User: What surface does this nanobody cover? The target is an ECF-subfamily RNA polymerase sigma-70 factor from Actinomycetota, or possibly one domain of it.

Target sequence: MVGEALEAQERFCAAAWPRLVGAMAHYCGDVHVAEELVQEALLRACRRWSHVSTLESPEGWTYRVAVNLANSAWRRRRAQRRARERHGPSGTVVDPDPVEDQLWVRSALRELSVEQREAVILRYLLDLSAEQAADVLGTTPGAVRARTHRAVERLRSQLRPSSVTTEEISDGQ

Starting nanobody: QVQLVESGGGLVQAGGSLRLSCAASGSTSNIWLMGWYRQAPGKQRELVAAIFPGGILKYADSVKGRFTLSRDNAKNTVYLQMNSLKPEDTAVYYCNVVNFGNYWGQGTQVTVSS

Computed backbone of the complex, before any changes:
């Protein structure tokens, strides 16, 4: 009984690790940060395995924990940066060039709202149904479908060449 | 992990055609983005064509109308039909496949002579 539960937990973690790190890397844009967040999220899943293992998507639950951790860390970093900016040298932060062709997907995802990005990742990358994604996000399947639709439409408009204008919209393809 | 096998590059005269193919094998479940990039000497790698979530096709402006991207999901293979080739299309072309990871082919040289 205990050995079987531990084996199931180990199989879950092994299968989930590359999927969750990949999803979080697309979410946050940094694979090393993604690994740290997923490691912590998986530890939390392990501590609550008797509950997590009964969920419709243990992987989805763990992904949401990782996202929540990322958002909390992001808020802390912004507060620290603003404090340091008052005392540090004035300087332009040079964002890393995406490695970028790889980050072309990440650049497109970056232009989405947090809710839209989550919907795309849950529905298209983690392959959850609207119902499963709704359970993970604490919302309705209709809301998930609407967020997914808006995300796809925004991705479509961002993939058009140059800025959108009336001429581009009426390009007539 | 995903392994990519590219083929179809070569030397062609301006106005000619080539068809690139890229077959993905290995852990190919949940492939949601497939496409082609190219890199000319001294330039940054740029997107040529891609299939995005929802079946959205994206083409670079410089190739729109001349290149056609297609996908055979049963074979996990993407094709780039390149017509009306110009010397400016000369580059190394890289297959790109994205699922939870981001994978690149070894690159295939396309040279368009005038």
């Amino acid at each position: 009984m205990v050995g079987e539960a531990l084996e199931a937990q180990e199989r879950f973690c092994a299968a989930a690790w590359p999927r969750l790190v990949g999803a979080m890397a697309h979410y946050c844009g940094d694979v090393h940060v993604a690994e740290e967040l997923v490691q912590e999220a998986l530890l939390r899943a392990c501590r609550r395995w008797s509950h997590v293992s009964t969920l419709e998507s243990p992987e989805g639950w763990t992904y949401r924990v990782a996202v929540n951790l990322a958002n909390s860390a992001w808020r802390r970093r912004r507060a620290q940066r603003r404090a340091r900016e008052r005392h540090g040298p004035s300087g332009t932060v040079v964002d890393p060039d995406p490695v970028e062709d790889q980050l072309w997907v990440r650049s497109a995802l970056r232009e989405l709202s947090v809710e839209q990005r989550e919907a795309v990742i849950l529905r298209y990358l983690l392959d959850l149904s609207a119902e499963q994604a709704a359970d993970v996000l604490g919302t309705t399947p209709g809301a998930v479908r609407a967020r997914t639709h808006r995300a796809v439409e925004r991705l479509r408009s961002q993939l058009r060449p140059s800025s959108v204008t009336t001429e581009e919209i009426s390009d007539g393809q | 992990q995903v392994q990519l096998v590219e083929s179809g590059g070569g030397l062609v005269q301006a106005g000619g055609s080539l068809r690139l193919s890229c077959a993905a094998s290995g852990s190919t479940s949940n492939i949601w983005l497939m496409g082609w990039y190219r890199q000319a000497p001294g330039k940054q790698r740029e997107l040529v064509a891609a299939i995005f979530p929802g079946g959205i096709l994206k083409y670079a402006d410089s190739v729109k109308g001349r290149f056609t991207l297609s996908r055979d999901n049963a074979k996990n293979t993407v094709y780039l039909q390149m017509n009306s080739l110009k010397p400016e299309d000369t580059a190394v072309y890289y297959c790109n496949v994205v699922n939870f990871g981001n994978y690149w082919g070894q690159g295939t040289q396309v040279t368009v002579s005038s």

Model: It covers a largely hydrophobic, helical surface that includes the target's Trp104, Val105, Tyr124, Leu125 and Leu159, with charged residues such as Arg19 and Asp101 alongside. All structures and binding effects here are computed estimates, which only experiments could confirm. Numbering runs sequentially along each chain rather than following an antibody scheme, and every mutation is in the binder.

User: What does P53L do in CDR2?

Model: The mutant scores above the starting design and becomes the working design. Proline rests against target Tyr124, while leucine also reaches Val120, probably filling that hydrophobic patch better. The binder shifts too: its Tyr37 gains a hydrogen bond to target Trp104, and its Asn30 loses one to target Arg19.

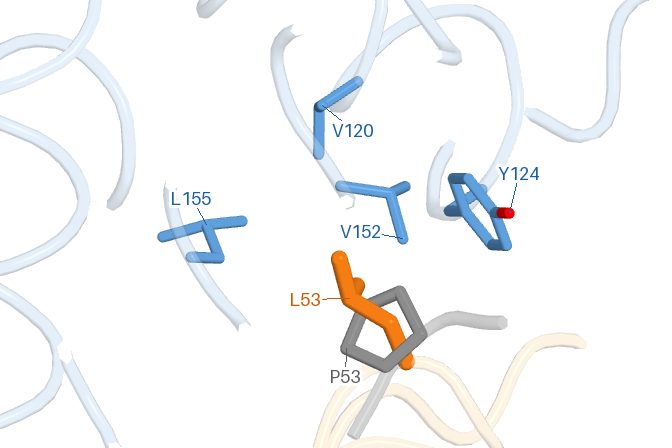
P53L near target Val120, Tyr124, Val152 and Leu155, with the old side chain gray, the new one orange and target residues blue. Throughout, dashed lines are the polar contacts of just the one model drawn; the text counts only contacts that most of the models share.

User: How about L33Q in CDR1?

Model: It scores below the working design. Leucine lies against target Trp104, whereas glutamine touches Val105 and hydrogen-bonds to its backbone. The binder moves, and its Tyr37 loses contact with target Asp101. The new polar bond apparently does not repay those losses.

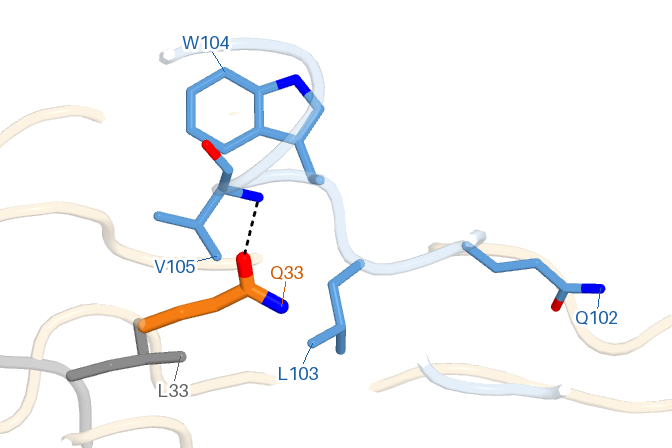
L33Q with target Gln102, Leu103, Trp104 and Val105.

User: And K58I in CDR2?

Model: That falls far below the working design. Lysine lies along target Trp104 and Leu159; isoleucine keeps Leu159 but trades Trp104 for Arg156. In the shifted pose, binder Arg45 loses its salt bridge to target Asp101, and binder Tyr37 loses hydrogen bonds to target Asp101 and Trp104. Lysine's long, flexible chain may help hold this arrangement.

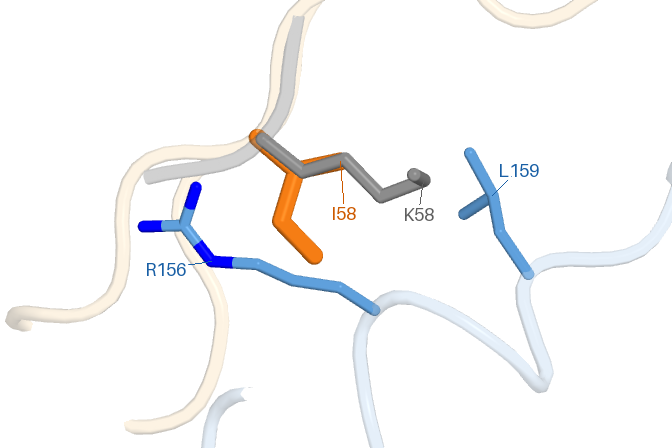
K58I with target Arg156 and Leu159, the old binder superimposed on the new pose.

User: What about leucine there, K58L?

Model: This mutant also scores far below the working design, and no reliable pose emerges. Lysine's hydrophobic neighbors evidently do not make a hydrophobic replacement suitable. Its reach or charge may matter, but the contacts cannot tell us which.

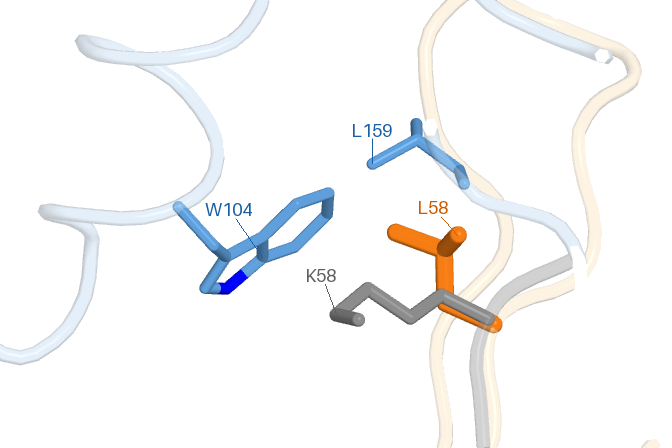
K58L superimposed on the earlier design's pose, with target Trp104 and Leu159.

User: How does F52H fare in CDR2?

Model: Far below the working design, with no dependable placement on the target. Phenylalanine nestles among target Trp104, Val105 and Leu155. Histidine keeps a ring, but a smaller, more polar one, which probably suits these greasy neighbors poorly.

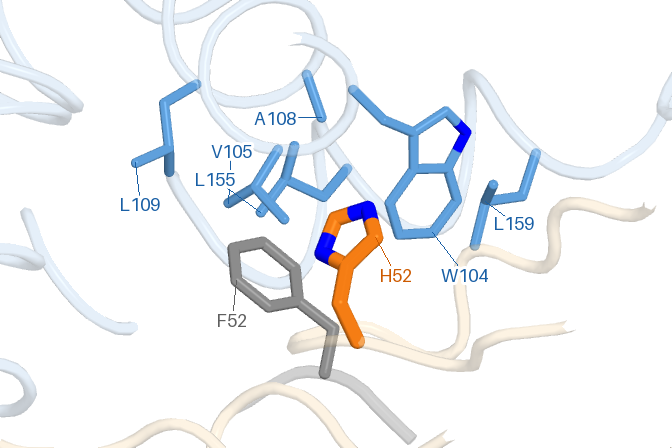
F52H with target Trp104, Val105, Ala108, Leu109, Leu155 and Leu159.

User: What happens with W32G in CDR1?

Model: The score drops below the working design's. Tryptophan spreads across target His26, Leu109, Val120, Ile121, Tyr124 and Leu125, while glycine only grazes Tyr124 and Leu125. The binder shifts and its Asn30 finds new hydrogen bonds, but these seemingly cannot replace the broad ring's packing.

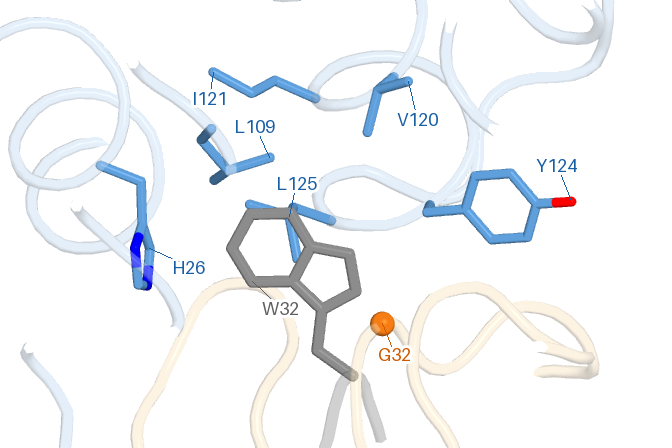
W32G with target His26, Leu109, Val120, Ile121, Tyr124 and Leu125.

User: And L53G in CDR2?

Model: The mutant comes in below the working design. Glycine gives up leucine's contact with target Val120 and only brushes Tyr124, and the pose changes. This supports the idea that leucine's side chain usefully fills the patch.

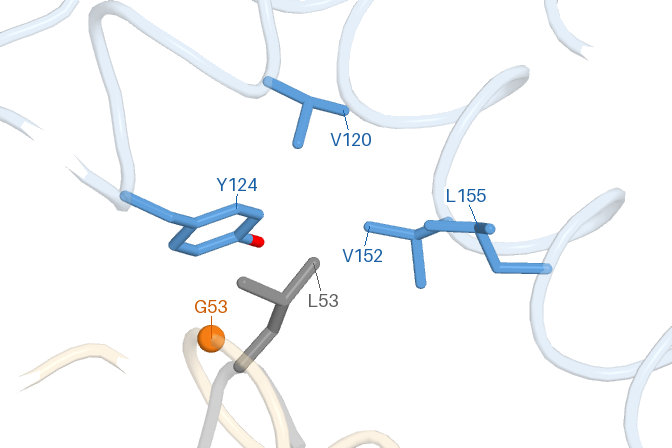
L53G with target Val120, Tyr124, Val152 and Leu155.

User: What does F52N give?

Model: A score far below the working design's, and no trustworthy pose. Asparagine is small and polar, so it probably cannot reproduce phenylalanine's packing against target Trp104, Val105 and Leu155.

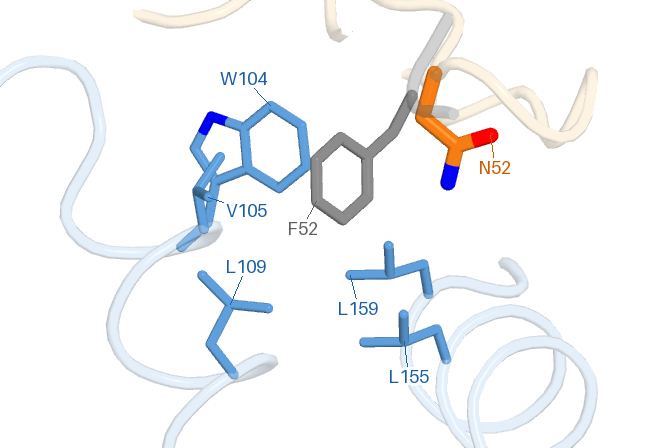
F52N superimposed on the earlier design's pose, with target Trp104, Val105, Leu109, Leu155 and Leu159.

User: How does L53V compare?

Model: It lands far below the working design. Valine still meets target Tyr124 but misses Val120, and the salt bridge from binder Arg45 to target Asp101 disappears. Shorter reach cannot be the whole explanation, since glycine costs less. Valine's branching next to the backbone might sit awkwardly in this loop, though the contacts do not establish that.

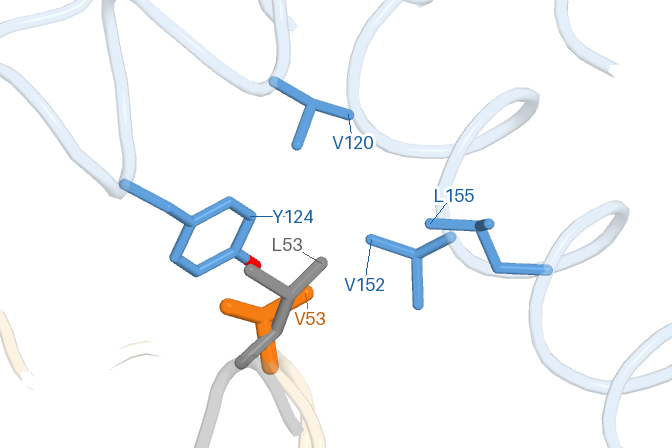
L53V with target Val120, Tyr124, Val152 and Leu155.

User: What about I56F, also in CDR2?

Model: Its score is far below the working design's. Isoleucine fits against target Leu155, Arg156 and Leu159; phenylalanine keeps Arg156 but exchanges the leucines for Val152. The ring may be too bulky here, as the binder shifts and its Tyr37 and Arg45 lose their bonds to target Asp101.

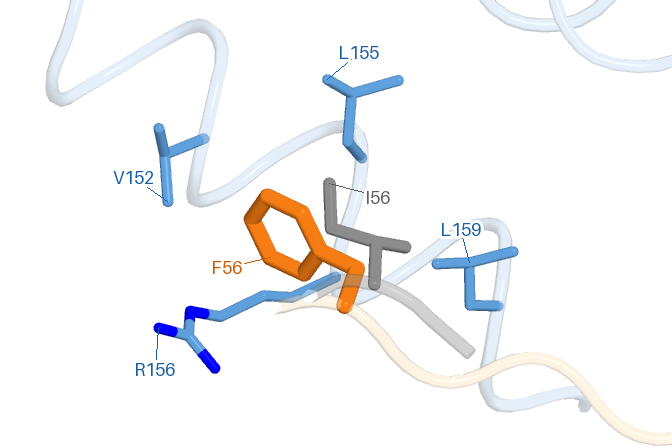
I56F with target Val152, Leu155, Arg156 and Leu159.

User: Does N96S, at the base of CDR3, change anything?

Model: It scores about level with the working design and is not kept. Asparagine and serine both hydrogen-bond to target Gln102, so either small polar side chain seems adequate.

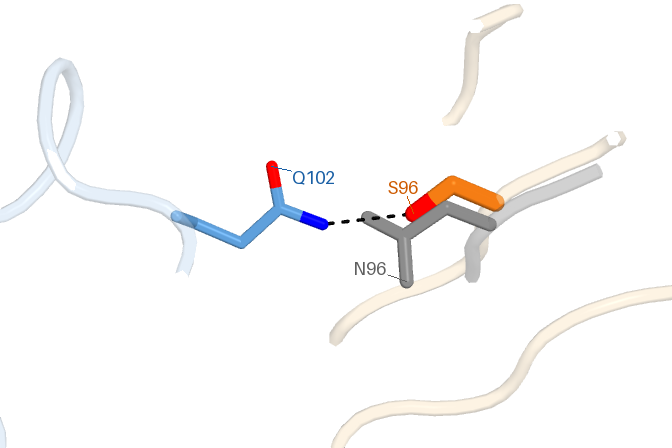
N96S with target Gln102.

User: What is the effect of G55E in CDR2?

Model: This one scores above the working design and takes its place, with P53L retained. Glycine only skims target Arg156, whereas glutamate forms a salt bridge with it and rests against Val152. Pairing opposite charges while adding packing plausibly explains the gain. Binder Phe52 also picks up target Leu159, although binder Phe100 loses target Leu125.

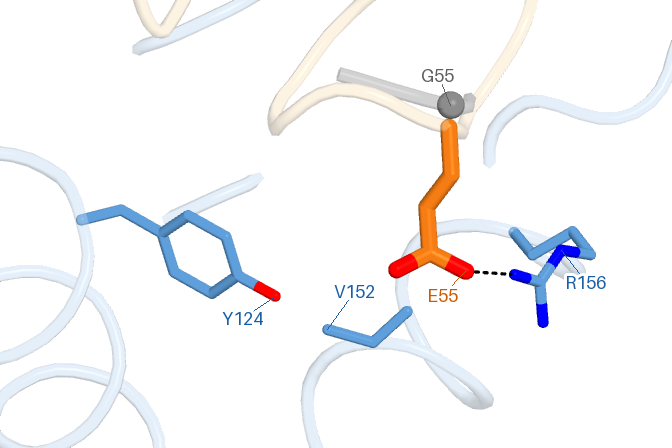
G55E with target Tyr124, Val152 and Arg156.

User: And N102I in CDR3?

Model: The score is essentially unchanged, so the working design stays. Asparagine's hydrogen bond to target Gln102 goes, and isoleucine makes only glancing contact with target His26. Binder Tyr37 gains a hydrogen bond to target Gln102, which may compensate.

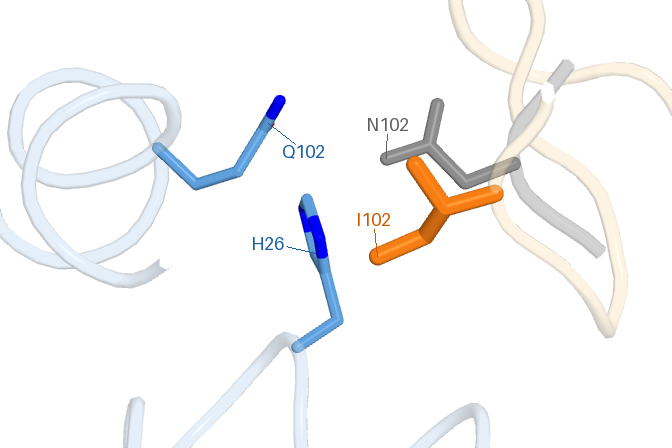
N102I with target His26 and Gln102.

User: What does F100E do in CDR3?

Model: It roughly ties with the working design and is not adopted. Phenylalanine leans on target Arg19 and Leu126; glutamate loses Leu126 but adds a salt bridge to Arg19. The gain and loss may cancel, so a new charge pair need not raise predicted affinity.

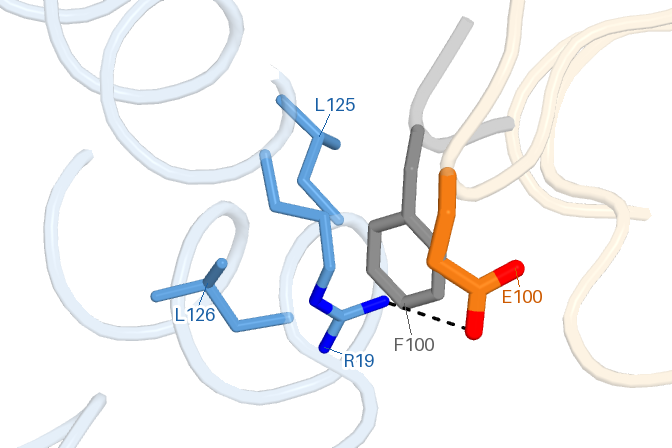
F100E with target Arg19, Leu125 and Leu126.

User: And tyrosine there, F100Y?

Model: The mutant scores about the same as the working design, which stays in place. Tyrosine preserves the packing on target Arg19 and Leu126 and adds a hydrogen bond to the Leu126 backbone. That bond may be worth little more than the bonds to water it replaces.

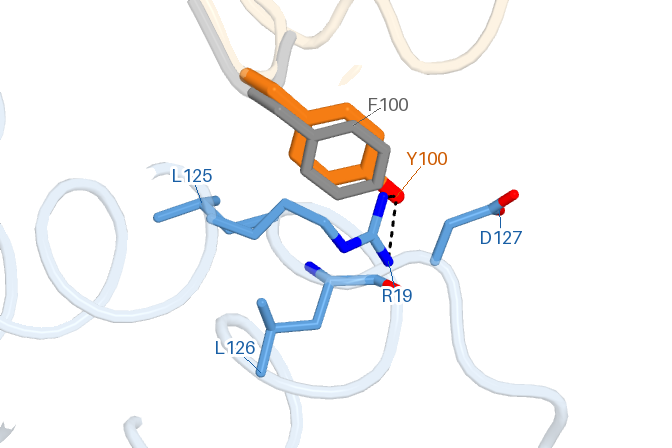
F100Y with target Arg19, Leu125, Leu126 and Asp127.

User: How does F52R turn out?

Model: Far below the working design, without a convincing pose. Phenylalanine now sits among target Trp104, Val105, Leu155 and Leu159. Arginine would bring a charge into that hydrophobic pocket, where burying it is probably costly.

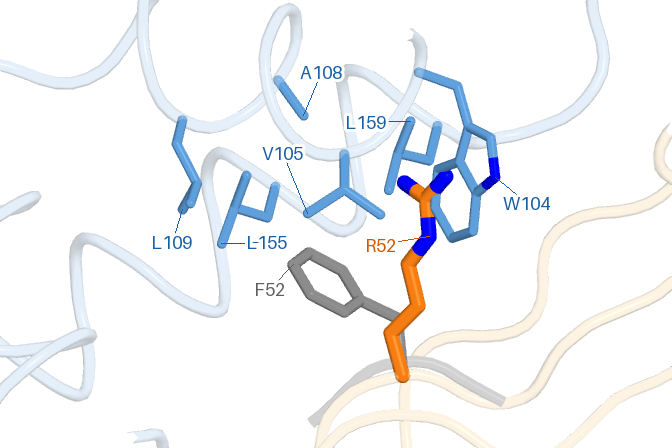
F52R superimposed on the earlier design's pose, with target Trp104, Val105, Ala108, Leu109, Leu155 and Leu159.

User: What about F52W?

Model: It scores below the working design. Tryptophan keeps phenylalanine's partners and also reaches target Ala108 and Leu109, but binder Tyr37 and Arg45 lose their bonds to target Asp101. The pocket seems to accept a large hydrophobic ring more readily than a polar side chain, though the extra bulk may disturb contacts elsewhere.

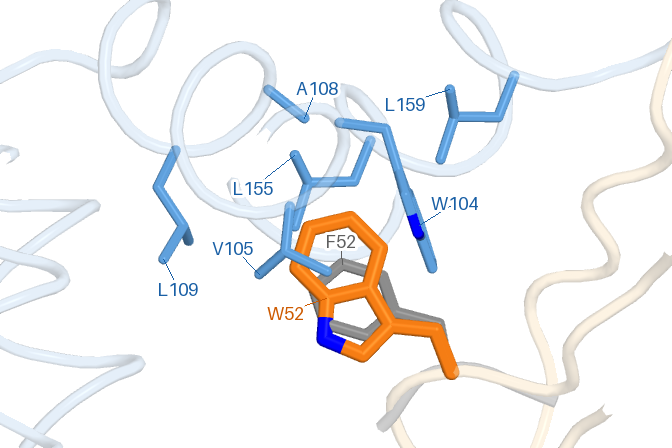
F52W with target Trp104, Val105, Ala108, Leu109, Leu155 and Leu159.

User: How does N102T fare in CDR3?

Model: It is on a par with the working design and is not carried forward. Threonine only brushes target Gln102, losing asparagine's hydrogen bond. Together with the isoleucine result, this suggests that the bond contributes little.

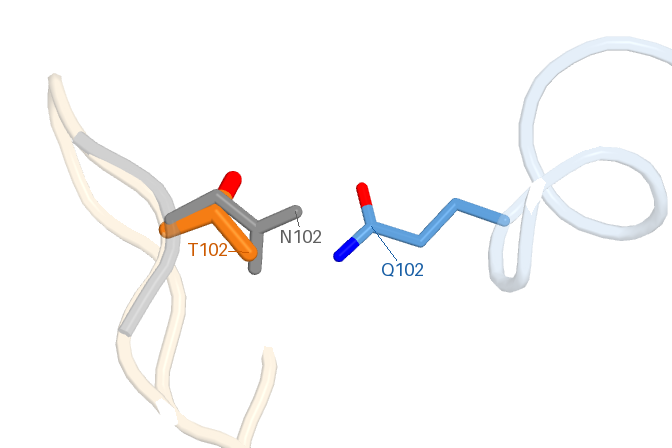
N102T with target Gln102.

User: Which design is best overall?

Model: The one carrying P53L and G55E. It scores far above the starting design, and its interface is predicted with confidence.

Final nanobody: QVQLVESGGGLVQAGGSLRLSCAASGSTSNIWLMGWYRQAPGKQRELVAAIFLGEILKYADSVKGRFTLSRDNAKNTVYLQMNSLKPEDTAVYYCNVVNFGNYWGQGTQVTVSS

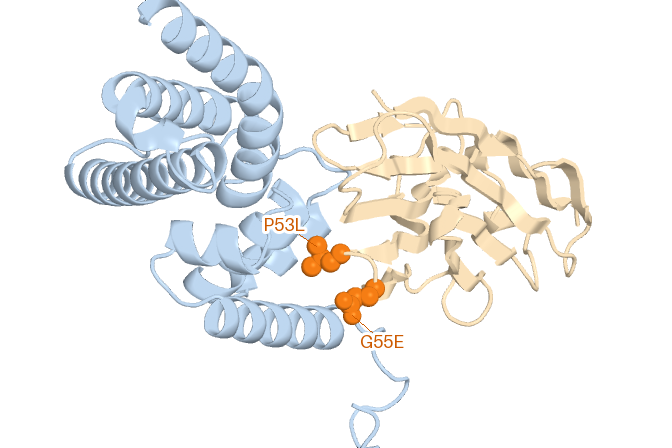
The whole final complex, with the target pale blue, the binder pale orange and side chains that differ from the start as orange spheres.

User: So what does this target want from a binder?

Model: The predictions favor closely fitted hydrophobic side chains, mostly from CDR2. Binder position 52 prefers phenylalanine, set among target Trp104, Val105, Leu155 and Leu159. Position 53 prefers leucine, reaching target Val120 and Tyr124, and position 56 prefers isoleucine to an aromatic ring. Lys58 is best left lying along target Trp104 and Leu159. In CDR1, they favor the broad ring of Trp32 against target His26, Tyr124 and Leu125, and Leu33 against target Trp104.

Around this core, they favor binder Glu55 paired with target Arg156, and a pose that keeps framework Tyr37 and Arg45 bonded to target Asp101, contacts that several lower-scoring mutants lose. Binder positions 96, 100 and 102 tolerate the substitutions tried, without a clear gain.

They disfavor polar, charged or oversized side chains at binder position 52, glycine at 32, glutamine at 33, glycine or valine at 53, phenylalanine at 56, and isoleucine or leucine at 58. An added contact appears to help only when the rest of the interface stays well seated.